Designing a nanobody against a bacterial haloacid dehalogenase

The site on this haloacid dehalogenase mixes oily and aromatic side chains with loops rich in aspartate. A binder must cover the nonpolar surface without stranding carboxylates away from water or a polar partner. All structures and binding outcomes here were computed, not measured.

Target sequence: MATALLPDKLDPQRLAFDIDGVVADIMTTFIDLARERYKLHHLRYEDIVDFDLARCLQMDEAVIWEILELLLNRPDELAIALMPHAAPVLTRLAKENPLLFVTARDRAEPIFNWLIKNLPEASPTAIRVIATGDPDLKLDYLQTHKIAYFVEDRLETCFQLAHHGIQPLVFDQPWNRRRHHSFPVIYSWRDLDRILF

Starting nanobody, the initial lead: QVQLQESGGGLVQPGGSLRLSCAASGSSISKYGLGWYRQPPGKQREWVATISPRGILQYADSVKGRFAISRDNAKNTVYLQMNDLKPEDTAVYYCNAKFLFGVSWGQGTQVTVSS

The two are predicted to dock like this:
Amino acid sequence: MATALLPDKLDPQRLAFDIDGVVADIMTTFIDLARERYKLHHLRYEDIVDFDLARCLQMDEAVIWEILELLLNRPDELAIALMPHAAPVLTRLAKENPLLFVTARDRAEPIFNWLIKNLPEASPTAIRVIATGDPDLKLDYLQTHKIAYFVEDRLETCFQLAHHGIQPLVFDQPWNRRRHHSFPVIYSWRDLDRILF
Amino acid sequence: QVQLQESGGGLVQPGGSLRLSCAASGSSISKYGLGWYRQPPGKQREWVATISPRGILQYADSVKGRFAISRDNAKNTVYLQMNDLKPEDTAVYYCNAKFLFGVSWGQGTQVTVSS
């Protein structure tokens, strides 16, 4: 079934973003750590076809958890890159509109510090991060902030949000391509640029 | 890595109560979201309740007012108190712990509500 078309334009004040897998390229860092520290040179980004890494990666589950703990606890100490073209779009948005990020991380501060470091031309006062502590808890925060559109890479979250009247915009990743859905798809930050400006 | 073990399931009559426990080992649960899910016979696994690291709670509509999730970080354990049980609550109940791109599931415990 074909995916829904992106809206022609949307109100930036009603848009919020996930961070990991949408803004922060954490899975490239995951692969780099696996290669560098554990000599797992066979792993490729395109192999990450499930949000549950143990179901799709050929590696010791204990190593998966160790690397994920680093990404959770110390994101600002790792060389995590922004997704391509995210910086200019977010910087331009921040000039006119506060940016709202809603993340499943347990604490906002480490990933907020990472955002500030990687968006030096955006005012820190324009950036707000809500850390829900669980990927299933984003709905209440989005409703409280009157969000109508949410950019998200986790399909289970997208289905939950759509059921409650929030339009998910699926950020295209290998881990959300195998499950059937009809939501609009963001293939890059260039797509977001077009619908915001 | 966190490992999870459920207990407390069993056979109970309609209207009765059970308390499920989920003991964690290998890592502290204090920074993770914790949830209870259930798989009724012949159906897909469905969400029941979630508790965040800061204690924010949410319940599926079908259990709201009857079930209570709680966590005891000092005992590294999450609980599900189930009251006013109904035959449609019959399922295998699972706990999980969630972080970034990972989830750890328990083995499950059977709850059967039958006269």

Numbering is sequential along each chain and follows no antibody scheme. Every substitution was in the nanobody.

1. G102L replaced a CDR3 glycine that only grazed target Phe51 and Leu68. As a result, predicted affinity was lost. The variant had no reliable pose, so contacts could not explain why.

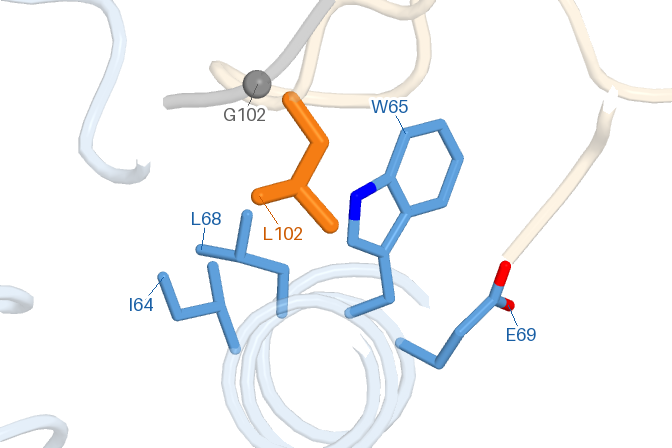
G102L overlaid on the lead's pose near target Ile64, Trp65, Leu68 and Glu69, with the old side chain gray, the new one orange and target residues blue. The close-ups each come from a single predicted structure, whose polar contacts are dashed; the description keeps to bonds found in a majority of the models.

2. F101R/G102L paired that leucine with arginine in place of CDR3 Phe101, which lay against target Ile26, Met27, Phe51, Leu53 and Trp175. The prediction placed the pair below the current lead. The pose was again uncertain, and the arginine's own effect could not be separated.

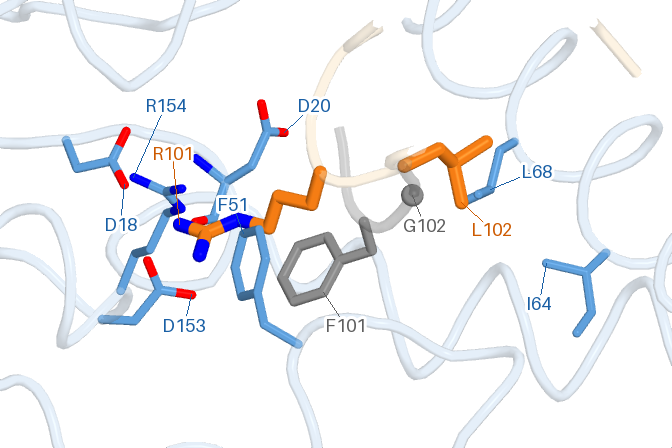
F101R/G102L overlaid on the lead's pose near target Asp20, Phe51, Ile64 and Leu68.

3. Q58Y/F99L/V103N altered CDR2 Gln58, which touched target Leu137 and hydrogen-bonded to Asp140. In CDR3, Phe99 had rested on target Trp65 and Leu68, and Val103 on target Asp52. For this binder, the set greatly hindered predicted binding. No dependable pose emerged. Shrinking the aromatic residue may have cost nonpolar contact, but any of the three could have been responsible.

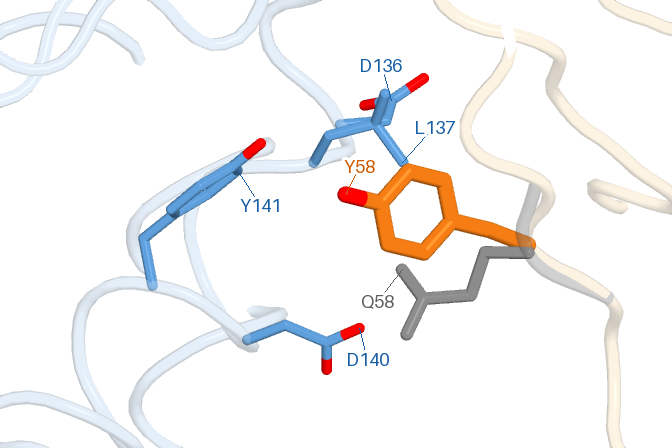
Q58Y overlaid on the lead's pose near target Leu137, Asp140 and Tyr141.

4. G33S/P53I changed CDR1 Gly33, at the fringe of target Gly133 and Asp134, and CDR2 Pro53, which sat against target Gly133. The variant's affinity appeared lower than the current lead's in the model. Its placement was too uncertain to suggest a cause.

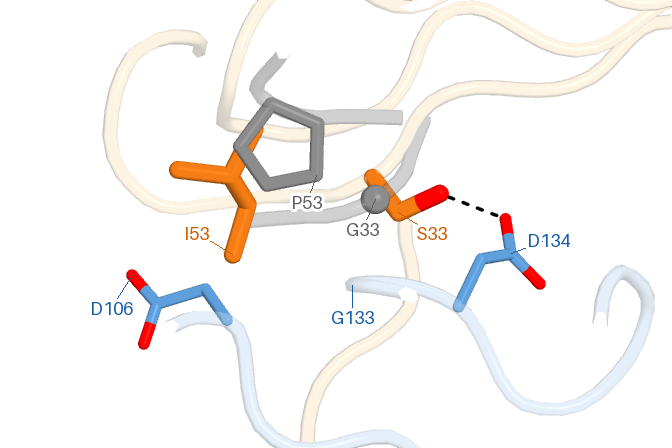
G33S/P53I near target Asp106, Gly133 and Asp134.

5. S52L/K98N replaced CDR2 Ser52, which skimmed target Thr132 and Leu137, and CDR3 Lys98, which touched target Pro135 and formed a salt bridge with Asp134. Much predicted affinity was lost as a result, and the pose was unresolved. Neutral asparagine cannot form a salt bridge, a plausible cost, although the bulkier leucine may also have mattered.

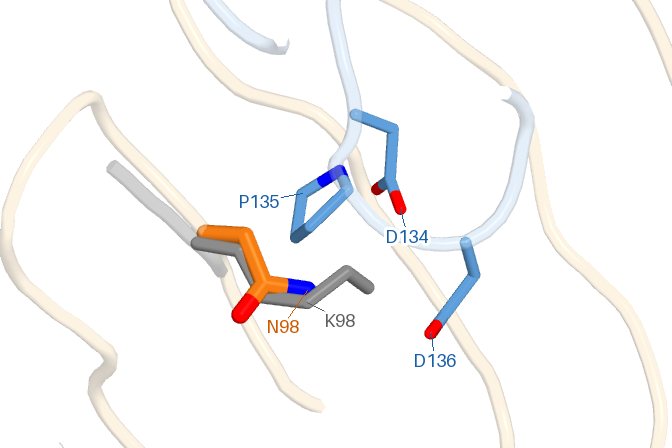
K98N overlaid on the lead's pose near target Asp134, Pro135 and Asp136.

6. L34H/L100K replaced CDR1 Leu34, marginally in contact with target Asp134, and CDR3 Leu100, which nestled against target Leu71, Leu72 and Arg105. Modelling placed this design far below the current lead, with no trustworthy pose. Lysine may have suited those neighbours poorly, or histidine may have disturbed the nanobody's core, into which this position usually points.

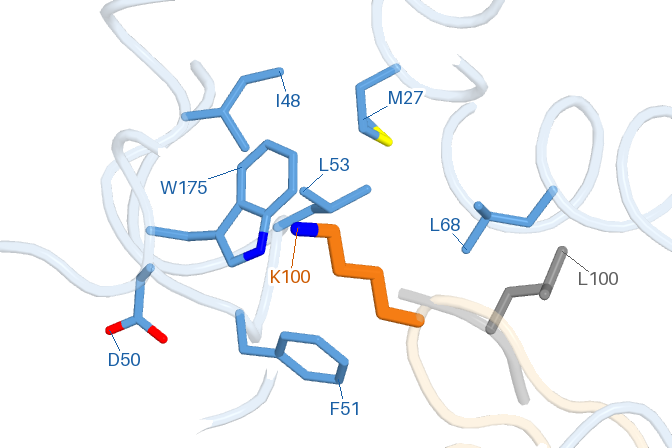
L100K with target Met27, Phe51, Leu53, Leu68 and Trp175.

7. G33T/K98R enlarged two binder residues facing target Asp134: the glycine that brushed it and the lysine that paired with its charge. The combination severely hindered predicted binding and left the pose in doubt. Arginine kept the positive charge, so size or shape at one or both positions was the likelier problem.

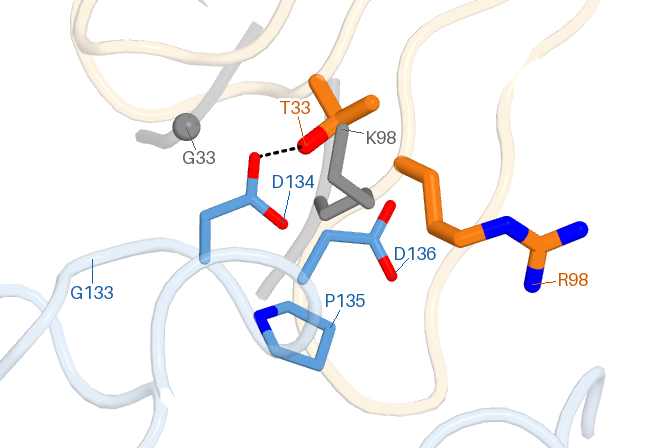
G33T/K98R near target Gly133, Asp134, Pro135 and Asp136.

8. P53H/L100W introduced aromatic rings where the binder's proline had met target Gly133 and its leucine had met target Leu71, Leu72 and Arg105. Computed affinity was lower than the current lead's. Crowding was possible, but there was no credible pose in which to check it. The starting nanobody remained the lead.

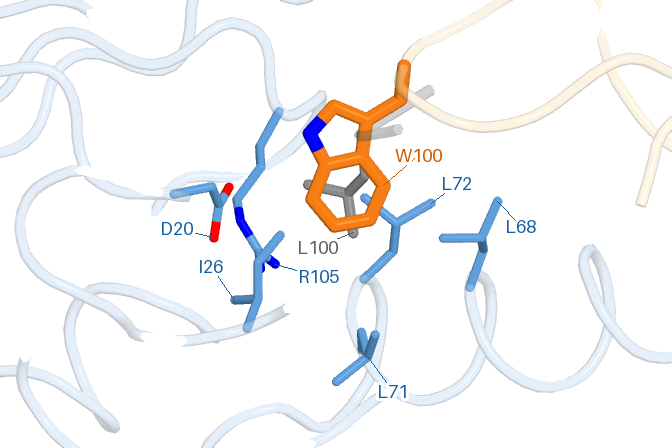
L100W near target Leu68, Leu71, Leu72 and Arg105.

9. G33S/P53K/F101R changed the glycine beside target Asp134, the proline on target Gly133, and the phenylalanine among target Ile26, Met27, Phe51, Leu53 and Trp175. The result was a large gain in predicted affinity, and all three were carried forward. Binder Ser33 hydrogen-bonded to target Asp134, and binder Lys53 formed a salt bridge with target Asp106. Binder Arg101 retained most of the ring's neighbours, added target Leu68, and hydrogen-bonded to the backbone of target Asp50, Phe51 and Leu53. Arginine's long stem and polar tip plausibly suited a nonpolar pocket edged by backbone carbonyls. Yet G33S and F101R had each appeared in a poorer design, and P53K was never tested alone, so the credit belonged to the combination.

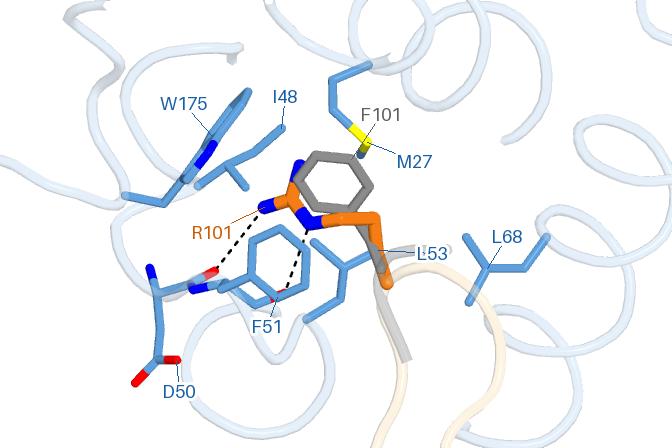
F101R among target Met27, Asp50, Phe51, Leu53, Leu68 and Trp175.

10. Y32L/R54Y replaced CDR1 Tyr32, which leaned on target Trp65, and CDR2 Arg54, now only lightly touching target Asp106 and Ala131. The prediction put it about level with the current lead, which was kept. Leu32 made no lasting contact, and Tyr54 hardly reached target Asp106. A new salt bridge from framework Arg45 to target Glu156 may have offset contacts lost here and at binder Gln58 and Phe99.

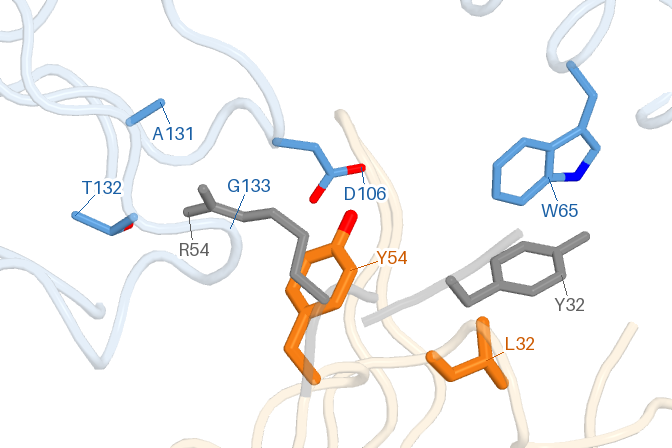
Y32L/R54Y near target Trp65, Asp106 and Ala131.

11. Y32Q/L100I/R101Q altered the tyrosine on target Trp65, the leucine now on target Leu68, and the arginine bonded to the pocket's backbone. These substitutions hindered predicted binding, and the nanobody adopted a different pose. Gln32 had no stable partner, Ile100 moved to target Asp52 and Trp65, and Gln101 met target Asp52 and Arg154. Losing the arginine's anchorage was a likely, though not isolated, cause.

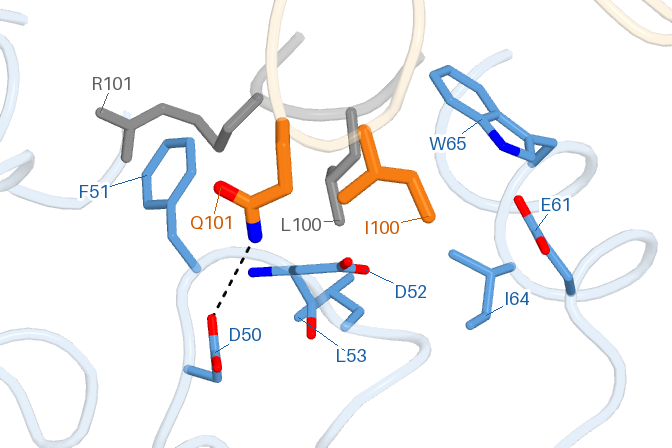
L100I/R101Q near target Phe51, Asp52, Leu53 and Trp65, with the earlier binder overlaid on the new pose.

12. G102L was tried on the current lead, where the glycine made only faint contact with target Asp52, Trp65 and Leu68. The variant's modelled affinity was higher, and it became the lead. Leu102 packed against target Glu61, Ile64, Trp65 and Leu68, apparently filling a mostly nonpolar gap, while binder Val103 gained a backbone hydrogen bond to target Asp52. The contrast with designs 1 and 2 suggested that leucine needed the pose established in design 9, and that Arg101 alone was not enough.

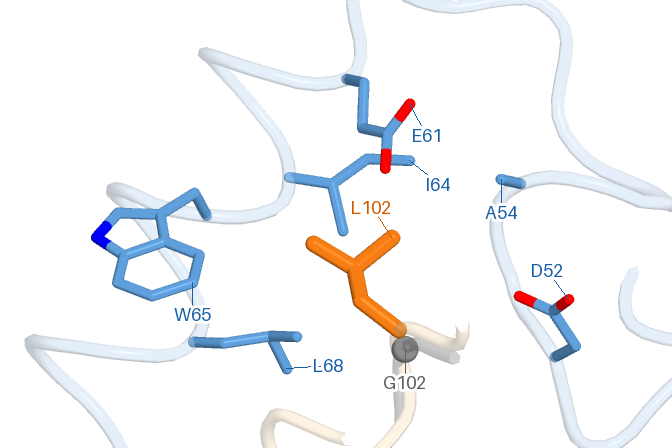
G102L among target Glu61, Ile64, Trp65 and Leu68.

13. K31R exchanged a CDR1 lysine lying on target Trp65 for another long cation. Predicted affinity was neither appreciably gained nor lost, and lysine was retained. Arginine lay on the same ring, so either side chain probably served.

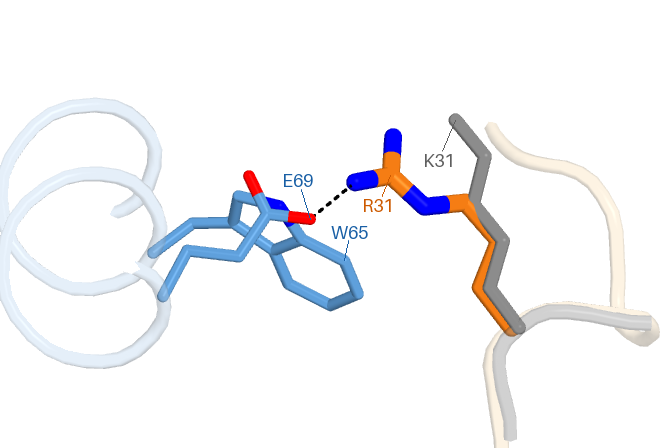
K31R near target Trp65 and Glu69.

14. I56K/Q58G changed two CDR2 residues that touched target Leu137, with Gln58 also hydrogen-bonding to target Asp140. Modelling ranked the pair above the current lead, and both were kept. Lys56 hydrogen-bonded to the backbone of target Ala131, while Gly58 gave up nearly all contact. Binder Tyr37, Arg101 and Leu102 added packing on target Asp136, Leu68 and Ala54, respectively, though binder Lys53 lost its salt bridge. The nanobody may have settled into a better overall fit, but neither substitution could be credited alone.

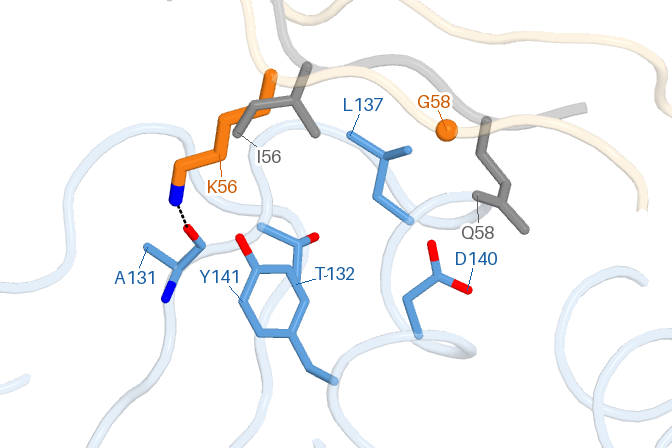
I56K/Q58G near target Ala131, Leu137 and Asp140.

15. L57Y replaced a CDR2 leucine that scarcely reached target Leu137. It was essentially neutral for predicted binding and was not adopted. Tyrosine made equally little contact, suggesting that the side chain pointed away from the interface.

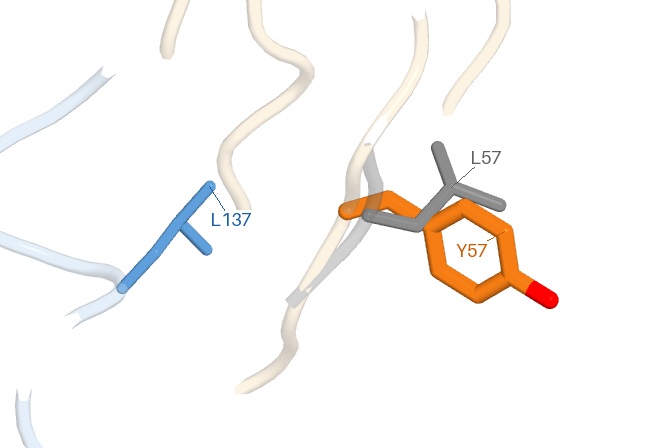
L57Y beside target Leu137.

16. L57M put a flexible side chain in place of the same leucine at the edge of target Leu137. Computed affinity was about the same as the current lead's, which stood. Methionine also remained peripheral, consistent with a position that contributed little.

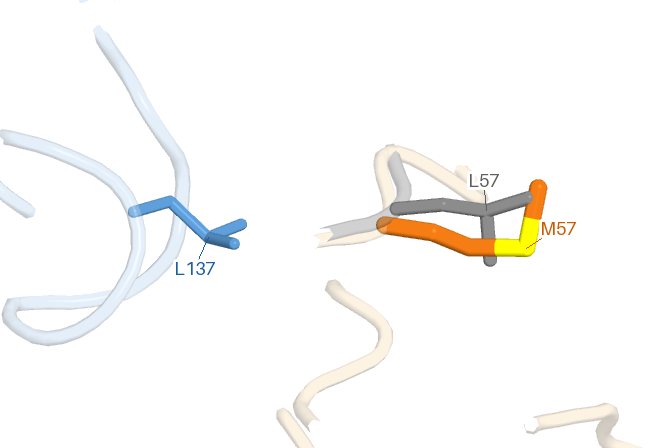
L57M beside target Leu137.

Design 14 was the best overall. It carried G33S/P53K/I56K/Q58G/F101R/G102L, had a confidently modelled interface, and was predicted to bind far better than the starting nanobody.

Final sequence: QVQLQESGGGLVQPGGSLRLSCAASGSSISKYSLGWYRQPPGKQREWVATISKRGKLGYADSVKGRFAISRDNAKNTVYLQMNDLKPEDTAVYYCNAKFLRLVSWGQGTQVTVSS

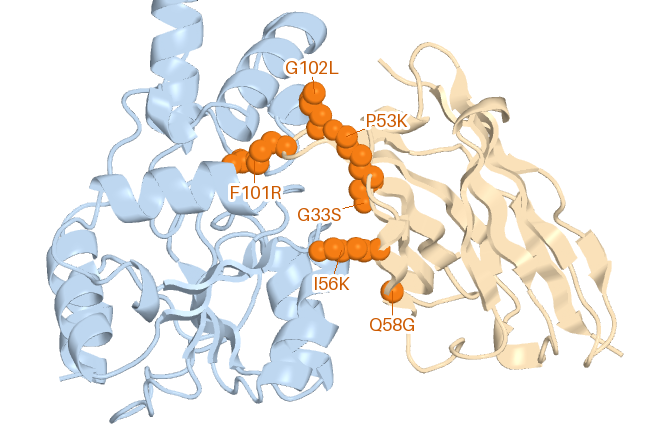
The final complex, with the target pale blue, the nanobody pale orange and the substituted side chains as orange spheres.

For this target, the predictions favored a CDR3 that covered nonpolar surface while satisfying nearby backbone. In the best design, binder Phe99 and Leu100 lay on the helix bearing target Leu68 and Leu72, and Arg101 occupied the pocket lined by target Met27, Phe51, Leu53 and Trp175. Leucine at binder position 102, against target Ile64 and Trp65, was favored only with Ser33, Lys53 and Arg101 all present.

The acidic surface favored hydrogen-bond donors and cations of suitable size. Binder Lys98 paired with target Asp134 and Asp136, supported by binder Ser33, Tyr37 and Thr50. Binder Lys53 lay against target Asp106, and Lys56 reached the backbone of target Ala131, accompanied by glycine at binder position 58. Binder positions 31 and 57 tolerated the alternatives tried. The predictions argued against replacing binder Lys98, Phe99 or Leu100, or shortening Arg101 to glutamine, although each of those changes was tested only alongside others.